# Designing a minibinder against a FAM136A-like protein

Target, a eukaryotic FAM136A-like protein: MSEQELGIKLQNMFKSIYEAADIKYIRPIKRDMFRCLNDCLDDKNTTKQVEKCSDVCGATVQKAMHIVQEEINGFQGRIDRCLMDCQDDVRNERDENKARLQFEGCANKCLNQFVPMVPEVTKSLCDRLDKIKKERNIR

Starting binder: MSFEELERKFNKIRKEAYELAEKYGGKPSPLKLFIMLTRGMNELYAAAMFFGEEAAEKKLEQVKESVEEFIERRRR

Predicted complex (target, then binder):
């Protein structure tokens, strides 16, 4: 499997994680932020009250962003470490073509190791997002 | 913008990056280009999900430019 094909495989693994979070969790959280902002613009509020009110409307979205970043960066970091080991394993090979083929084989084994973890990462991400939805009473 | 459309656009960048690297004698580290593209992909999906289409298009352009600069620098 070439590097380009491995990259597409990895992209599909991460794409499924984002797809699981997008409509069910991220969109409602964003919708809540916009509803919060809309409510802040009540004609009874002064300009200063609108500013103060608006400043807190993004808190849940920021929490969601941190959760997504943490889960994705953590999973990517584990994969990167496995790939770094693959690069180290082929450093003694002087033939660039052989080194590339050996790296590609090793990298494919790394990705196959992490494919089964995609449901676990997805569940962890979605459970954490669901928790902040429920804390904010977002439906 | 759908994740399918983002995927299609990013796949084009990946393909063009490897073609460019091969054209210039193919000397960038396989791991560095691969990691750069993977990280750019994740940044693209996050931008689209949280900040929408305009942010995603800007990120897509940034990733393309970073990859092309990386490959160009390795040629020299």
């Amino acid at each position: 499997m070439s590097e380009q094909e491995l990259g597409i495989k990895l992209q599909n693994m991460f794409k499924s994680i984002y797809e699981a979070a997008d409509i069910k969790y991220i969109r409602p959280i964003k919708r809540d932020m916009f509803r919060c902002l809309n409510d802040c613009l009540d004609d009874k509020n002064t300009t200063k009250q609108v500013e103060k009110c608006s400043d807190v409307c993004g808190a849940t979205v920021q929490k969601a962003m941190h959760i997504v970043q943490e889960e994705i960066n953590g999973f990517q970091g584990r994969i990167d470490r496995c790939l770094m080991d693959c690069q180290d394993d082929v450093r003694n090979e002087r033939d660039e073509n052989k080194a590339r083929l050996q790296f590609e084989g090793c990298a494919n084994k790394c990705l196959n190791q992490f494919v089964p973890m995609v449901p676990e990462v997805t569940k962890s991400l979605c459970d954490r997002l669901d928790k902040i939805k429920k804390e904010r009473n977002i439906r | 913008m759908s994740f399918e459309e983002l995927e299609r656009k990013f796949n084009k960048i990946r393909k063009e990056a490897y073609e460019l690297a091969e054209k210039y004698g193919g000397k960038p580290s396989p791991l560095k280009l691969f990691i750069m593209l993977t990280r750019g992909m994740n940044e693209l999906y996050a931008a689209a999900m949280f900040f929408g289409e305009e942010a995603a298009e800007k990120k897509l352009e940034q990733v393309k430019e970073s990859v092309e600069e990386f490959i160009e620098r390795r040629r020299r």

All structures and effects described here were predicted by computation, and none was tested experimentally.

## 1. Mutant R14P/F34Y

Here the binder mutations R14P/F34Y lowered predicted binding. In the binder's first helix, R14 had hydrogen-bonded to target Q11 and the backbone of G7. Proline, which cannot donate such bonds and tends to disrupt helices, touched only target E3. In the second helix, Y34 left target G7 and L10 for F103 and A107. Either change could have been responsible, and the starting design remained the current lead.

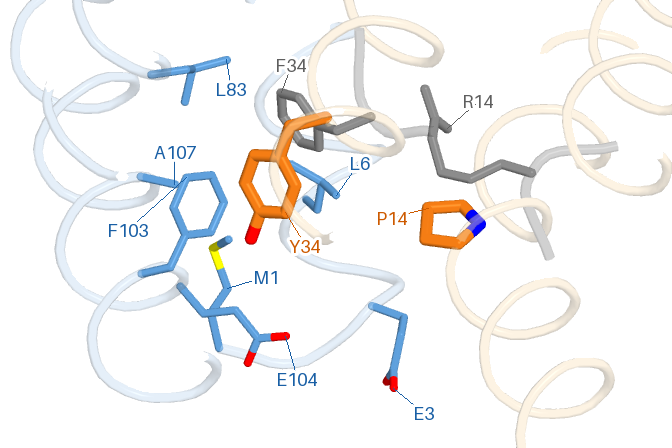
F34Y and R14P with target E3, L6, L83 and F103, showing old side chains in gray, new ones in orange and target residues in blue. These views use one predicted model apiece and draw its polar contacts as dashes; the text follows the consensus of the predictions, so the two can differ.

## 2. Mutant Y18M/N42S/Y45M/A46Q

The Y18M/N42S/Y45M/A46Q variant was modelled next, and the verdict was detrimental. Binder M18 lost the hydrogen bond to target E3, and M45 lost the one to Q11. The shorter S42 gave up packing on target F14 and I72 and its bond to Q76. A new bond from Q46 to target Y18 apparently did not offset these losses.

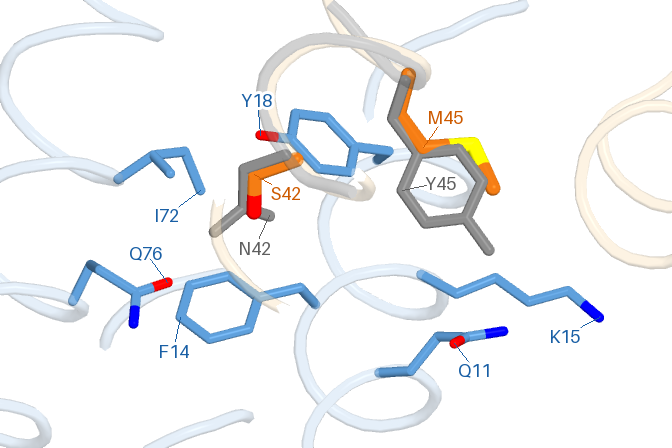
N42S and Y45M with target Q11, F14, Y18, I72 and Q76.

## 3. Mutant F3I/L31V/Y45W/F50Y

With F3I/L31V/Y45W/F50Y, predicted binding worsened sharply. Binder F3 had rested on target K15, Y18, E19 and D22, whereas isoleucine found no stable partner. V31 kept its neighbours, but W45 lost target Q11 and Y50 lost A64. The added hydroxyl at position 50 may have suited the nonpolar patch of target I26, M65 and V68 poorly.

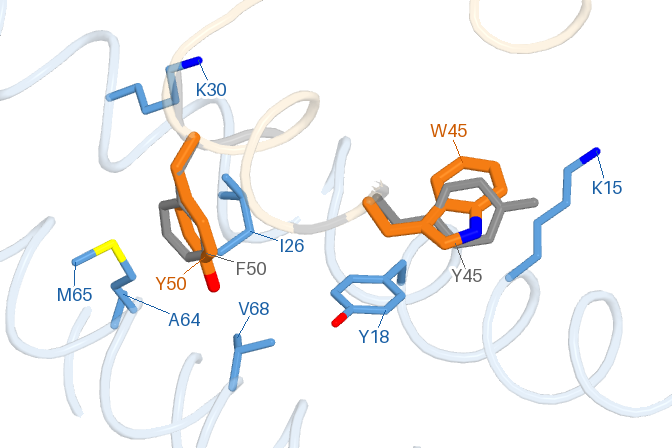
F50Y and Y45W with target K15, Y18, I26, A64, M65 and V68.

## 4. Mutant R14F/P30Q/L31Y/F51M

Consider R14F/P30Q/L31Y/F51M, which was predicted to hurt binding badly. Binder F14 and M51 made no lasting contacts, removing the arginine's hydrogen bonds and the ring that had lain against target M65. Loop residue Q30 lost target F103, which the bulkier Y31 reached while losing L83. With losses spread across the interface, no single mutation could be blamed.

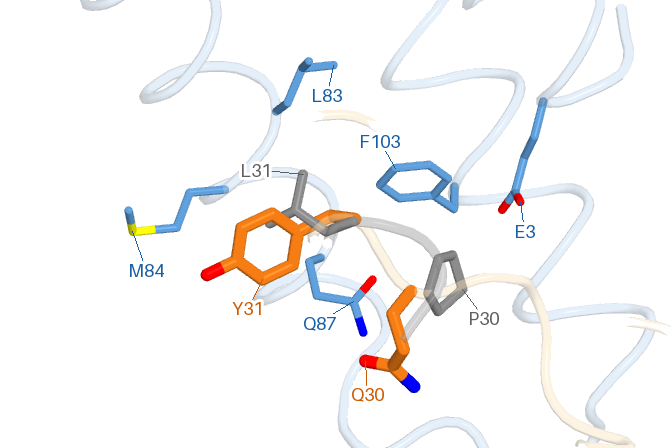
L31Y and P30Q with target L83, M84, Q87 and F103.

## 5. Mutant F3Y/F34E/T38G/F50M

Here F3Y/F34E/T38G/F50M kept predicted binding about steady, and the current lead was retained. Binder Y3 hydrogen-bonded to target D22, G38 bonded to Q76 through its backbone, and M50 preserved nonpolar packing on I26, A64 and M65. E34 abandoned target L6, L10 and L83 for E3, Q4 and G7. The contacts did not explain why losing that hydrophobic packing cost so little.

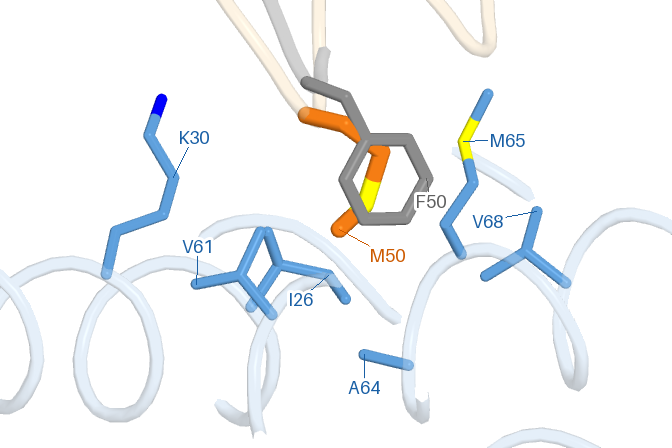
F50M with target I26, V61, A64, M65 and V68.

## 6. Mutant F10G/F34R/R39L/M49E

The computed verdict on F10G/F34R/R39L/M49E was strongly detrimental. The complex could not be modelled reliably, so the new contacts were unknown. Charges replaced two hydrophobic binder residues: F34, beside the target's leucines, and M49, beside target Y18, D22, I26 and V68. Glutamate might have been repelled by D22, and glycine might have loosened the binder's first helix.

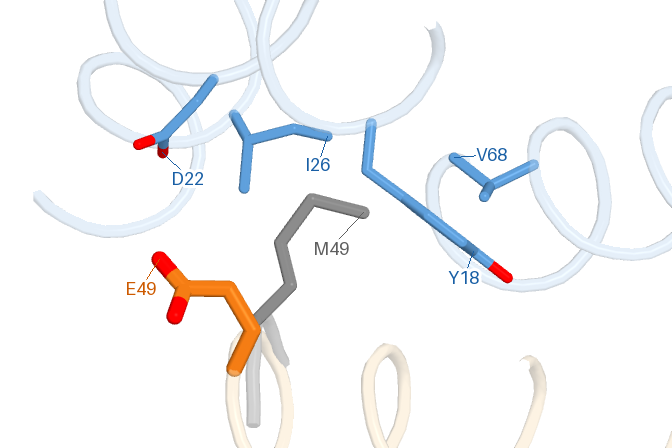
M49E with target Y18, D22, I26 and V68.

## 7. Mutant F10M/K15R/L31F/F50Y

For F10M/K15R/L31F/F50Y, modelled binding worsened greatly. Binder M10 settled against target Q11, while R15 had no consistent partner. F31 moved off target L83 and M84 toward V90, A99, R100 and F103, and Y50 lost I26 and A64. Both a ring at 31 and tyrosine at 50 had now appeared twice in poor mutants, suggestive evidence although neither was tested alone.

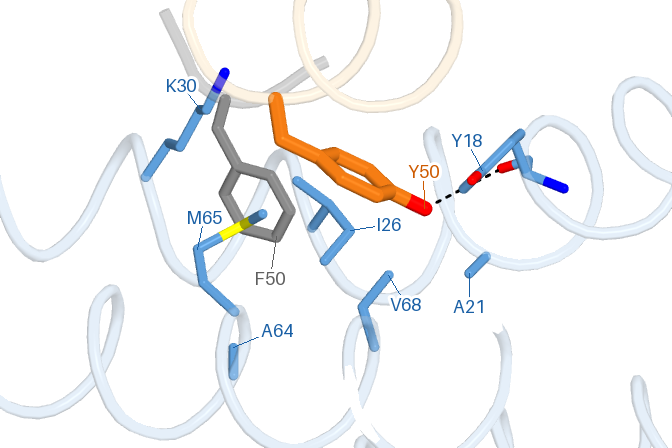
F50Y with target I26, K30, A64, M65 and V68.

## 8. Mutant S29P/M41F

Turning to S29P/M41F, this pair was predicted to help binding and became the current lead. Binder F41 packed on target Q11 and K15, where methionine had touched Q11 and F14. A flat ring can cover the aliphatic stems of such polar residues. P29 gave up a hydrogen bond to target Q87 but may have stiffened the loop. Binder E7 and N11 also gained bonds to target Q11. The two mutations' contributions could not be separated.

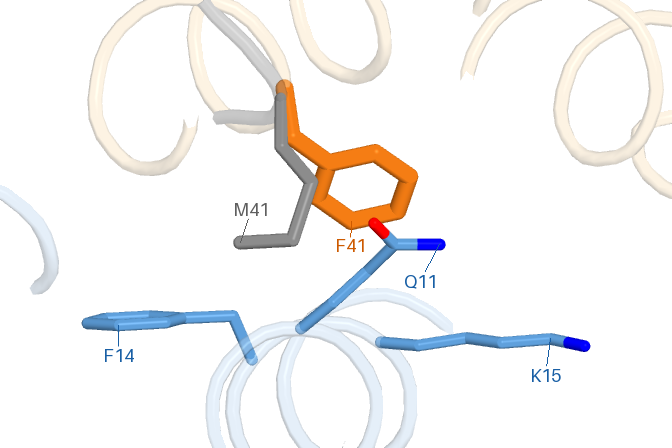
M41F with target Q11, F14 and K15.

## 9. Mutant E4D/L31A/T38S/Y45K

Here E4D/L31A/T38S/Y45K left predicted binding roughly level, and the mutations were not kept. Binder position 4 stayed clear of the target. A31 lost target L83 and M84, but nearby binder I35 picked up both, perhaps compensating. S38 traded packing on target L10 and F14 for a hydrogen bond to Q76, and K45 retained only target Y18.

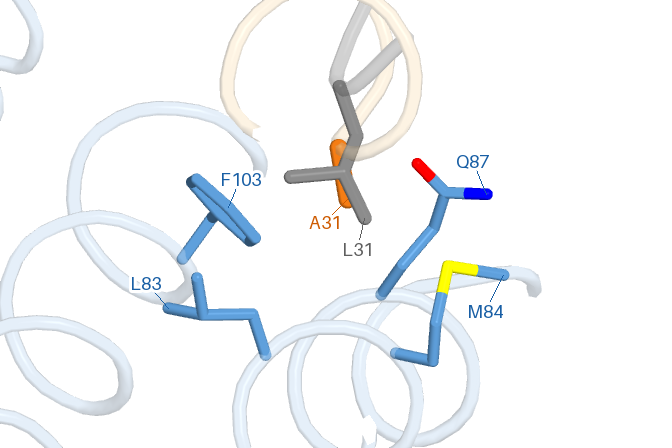
L31A with target L83, M84, Q87 and F103.

## 10. Mutant F10T/Y18R/I35R/Y45I

The F10T/Y18R/I35R/Y45I variant was judged detrimental in the modelling. Binder R35 formed a salt bridge with target D80, T10 touched Q11, and I45 still lay on target K15 and Y18. However, binder R18 lost the tyrosine's packing on target E3 and Q4. That loss may have outweighed the salt bridge, since exposed charge pairs often contribute little.

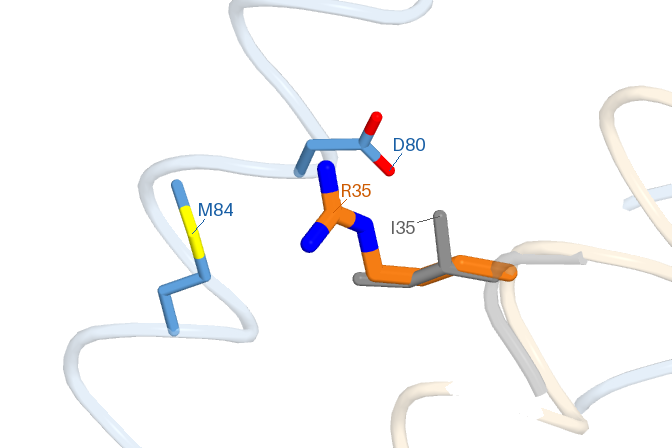
I35R with target D80 and M84.

## 11. Mutant F41Y/Y45L

With F41Y/Y45L, predicted binding held, leaving the current lead in place. Binder Y41 still packed on target Q11 and K15, and L45 on target K15 and Y18. These partners have polar tips and nonpolar stems or faces, which may explain why a hydroxyl could be added at one position and a ring removed at the other.

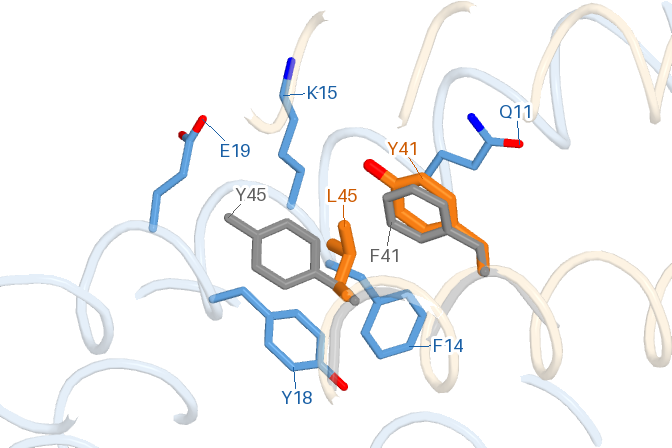
Y45L and F41Y with target Q11, K15 and Y18.

## 12. Mutant R14A/A46F

Next came R14A/A46F, which was not predicted to change binding appreciably and was not adopted. Binder A14 surrendered the arginine's contacts with target G7, I8 and Q11. Meanwhile F46 reached target M65, V68 and Q69, where alanine had merely grazed target Y18. A gain and a loss may have cancelled, or both may have been small.

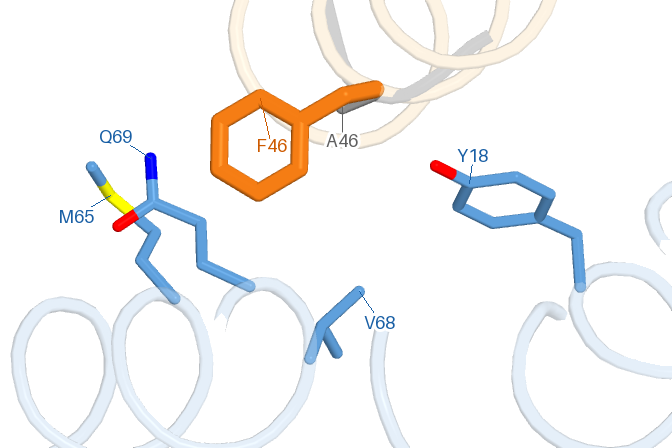
A46F with target Y18, M65, V68 and Q69.

## 13. Mutant E7D/K27R

Here E7D/K27R kept computed binding essentially steady, so the current lead stood. The shorter binder D7 preserved the salt bridge to target K15 but lost the hydrogen bond to Q11. In the loop, R27 only brushed target E96, as lysine had. Both mutations conserved charge, consistent with the neutral result.

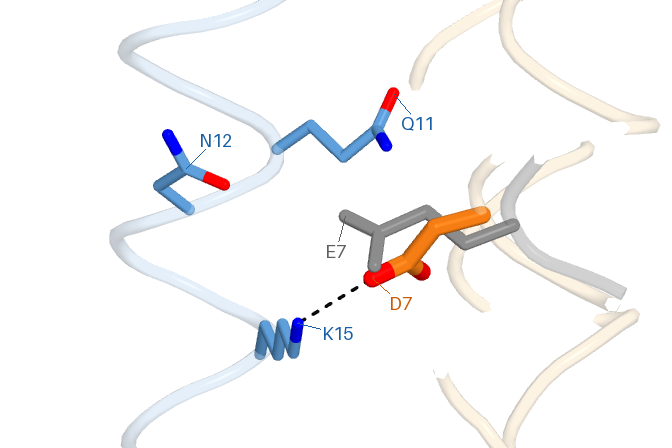
E7D with target Q11, N12 and K15.

## 14. Mutant E7S/Y45F/A46F/M49L

The predicted verdict on E7S/Y45F/A46F/M49L was beneficial, and this mutant became the current lead. Binder F46 again covered target M65, V68 and Q69, this time with R14 still present. F45 kept target K15 and Y18, while L49 kept D22, I26 and the backbone bond to K30 but lost target Y18. S7 gave up the salt bridge to target K15, which was evidently dispensable here. Added hydrophobic packing by F46 was a plausible source of the gain, though it was not isolated.

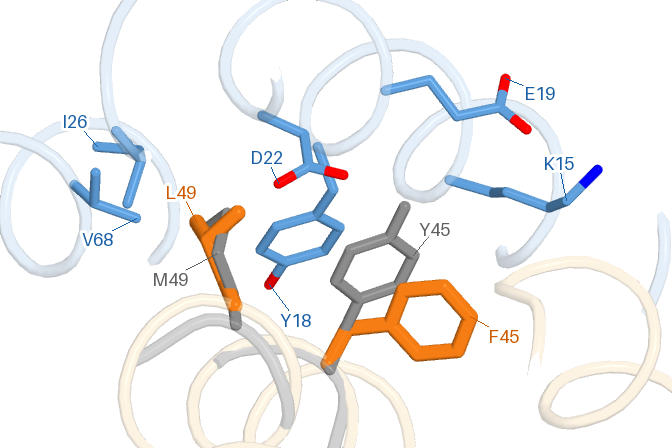
M49L and Y45F with target K15, Y18, D22 and I26.

## 15. Mutant P28A/F45L

For P28A/F45L, modelled binding held, and neither mutation was carried forward. Binder A28 weakened the loop's contact with target R100. L45 packed on target K15 and Y18 just as phenylalanine had, again suggesting that this position did not require an aromatic ring.

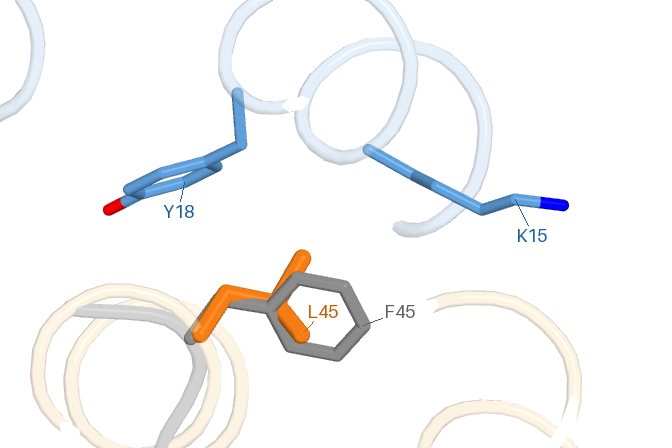
F45L with target K15 and Y18.

## 16. Mutant S7K/F10L/F34Y/R39Y

Now take S7K/F10L/F34Y/R39Y, which was predicted to hurt binding severely. Binder K7 hydrogen-bonded to target N12 but brought a positive charge near K15, and L10 remained peripheral. Y34 lost target E3, L10 and L83, while Y39 replaced a salt bridge to D80 with a hydrogen bond. Tyrosine at 34 had again lost L10 in a poorer mutant, although the tolerated glutamate showed that lost leucine packing could not be the whole explanation.

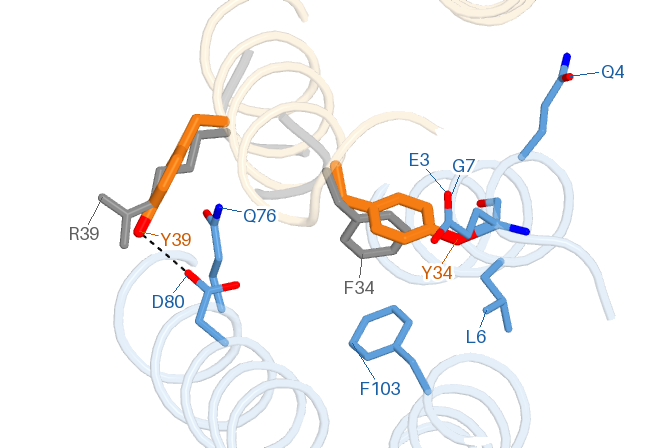
F34Y and R39Y with target L6, G7, Q76 and D80.

## 17. Mutant K27R/F41I/N42L/F51L

Here K27R/F41I/N42L/F51L kept predicted binding about steady and did not replace the current lead. Binder R27 lost target E96, I41 retained only Q11, and L51 lost M65. L42 gave up side-chain hydrogen bonds but still packed on target F14 and I72. Since serine had lost that packing in a poorer mutant, filling this space may have mattered more than polarity.

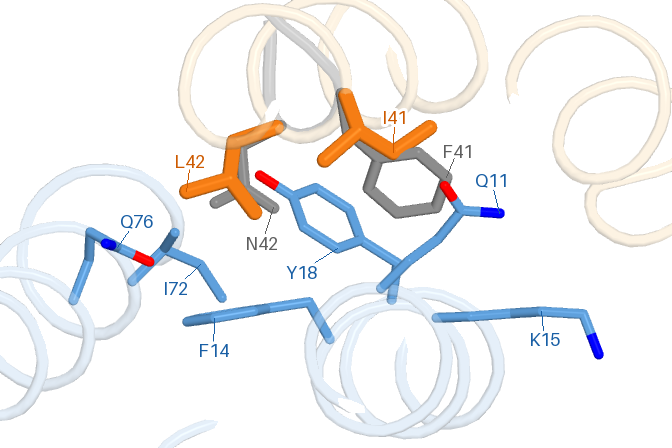
N42L and F41I with target Q11, F14, Y18, I72 and Q76.

## What the predictions favored

The best design was mutant 14, which carried E7S/S29P/M41F/Y45F/A46F/M49L and was predicted to bind better than the starting design, with a confidently modelled interface.

Final binder: MSFEELSRKFNKIRKEAYELAEKYGGKPPPLKLFIMLTRGFNELFFAALFFGEEAAEKKLEQVKESVEEFIERRRR

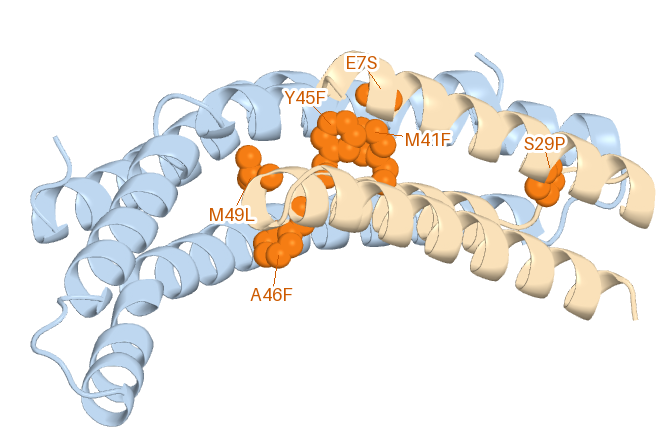
The final complex, with the target in pale blue, the binder in pale orange and side chains that differ from the start as orange spheres.

The predictions favored a largely hydrophobic face on the binder's second helix. F46, L49, F50 and F51 together covered target I26, A64, M65 and V68, with methionine tolerated at 50. Positions 41 and 45 lay over target Q11, K15 and Y18, where phenylalanine featured in the improved designs but tyrosine at 41 and leucine at 45 also served. Position 42 suited asparagine or leucine, both large enough to reach target F14 and I72. L31 and F34 met the target's L6, L10, L83 and M84, although alanine at 31 and glutamate at 34 were tolerated in combination with other mutations.

Polar contacts bordered this face: binder R39 with target D80, binder N11 and R14 with target Q11, and binder Y18 with target E3. Both replacements of binder Y18 occurred in poorer mutants, whereas the salt bridge from position 7 was expendable.

The predictions argued against tyrosine at 34 or 50, aromatic rings at 31, proline or phenylalanine at 14, and the combination of arginine at 34 with glutamate at 49. Because every mutant carried several mutations, these remained tendencies and not established effects of single residues.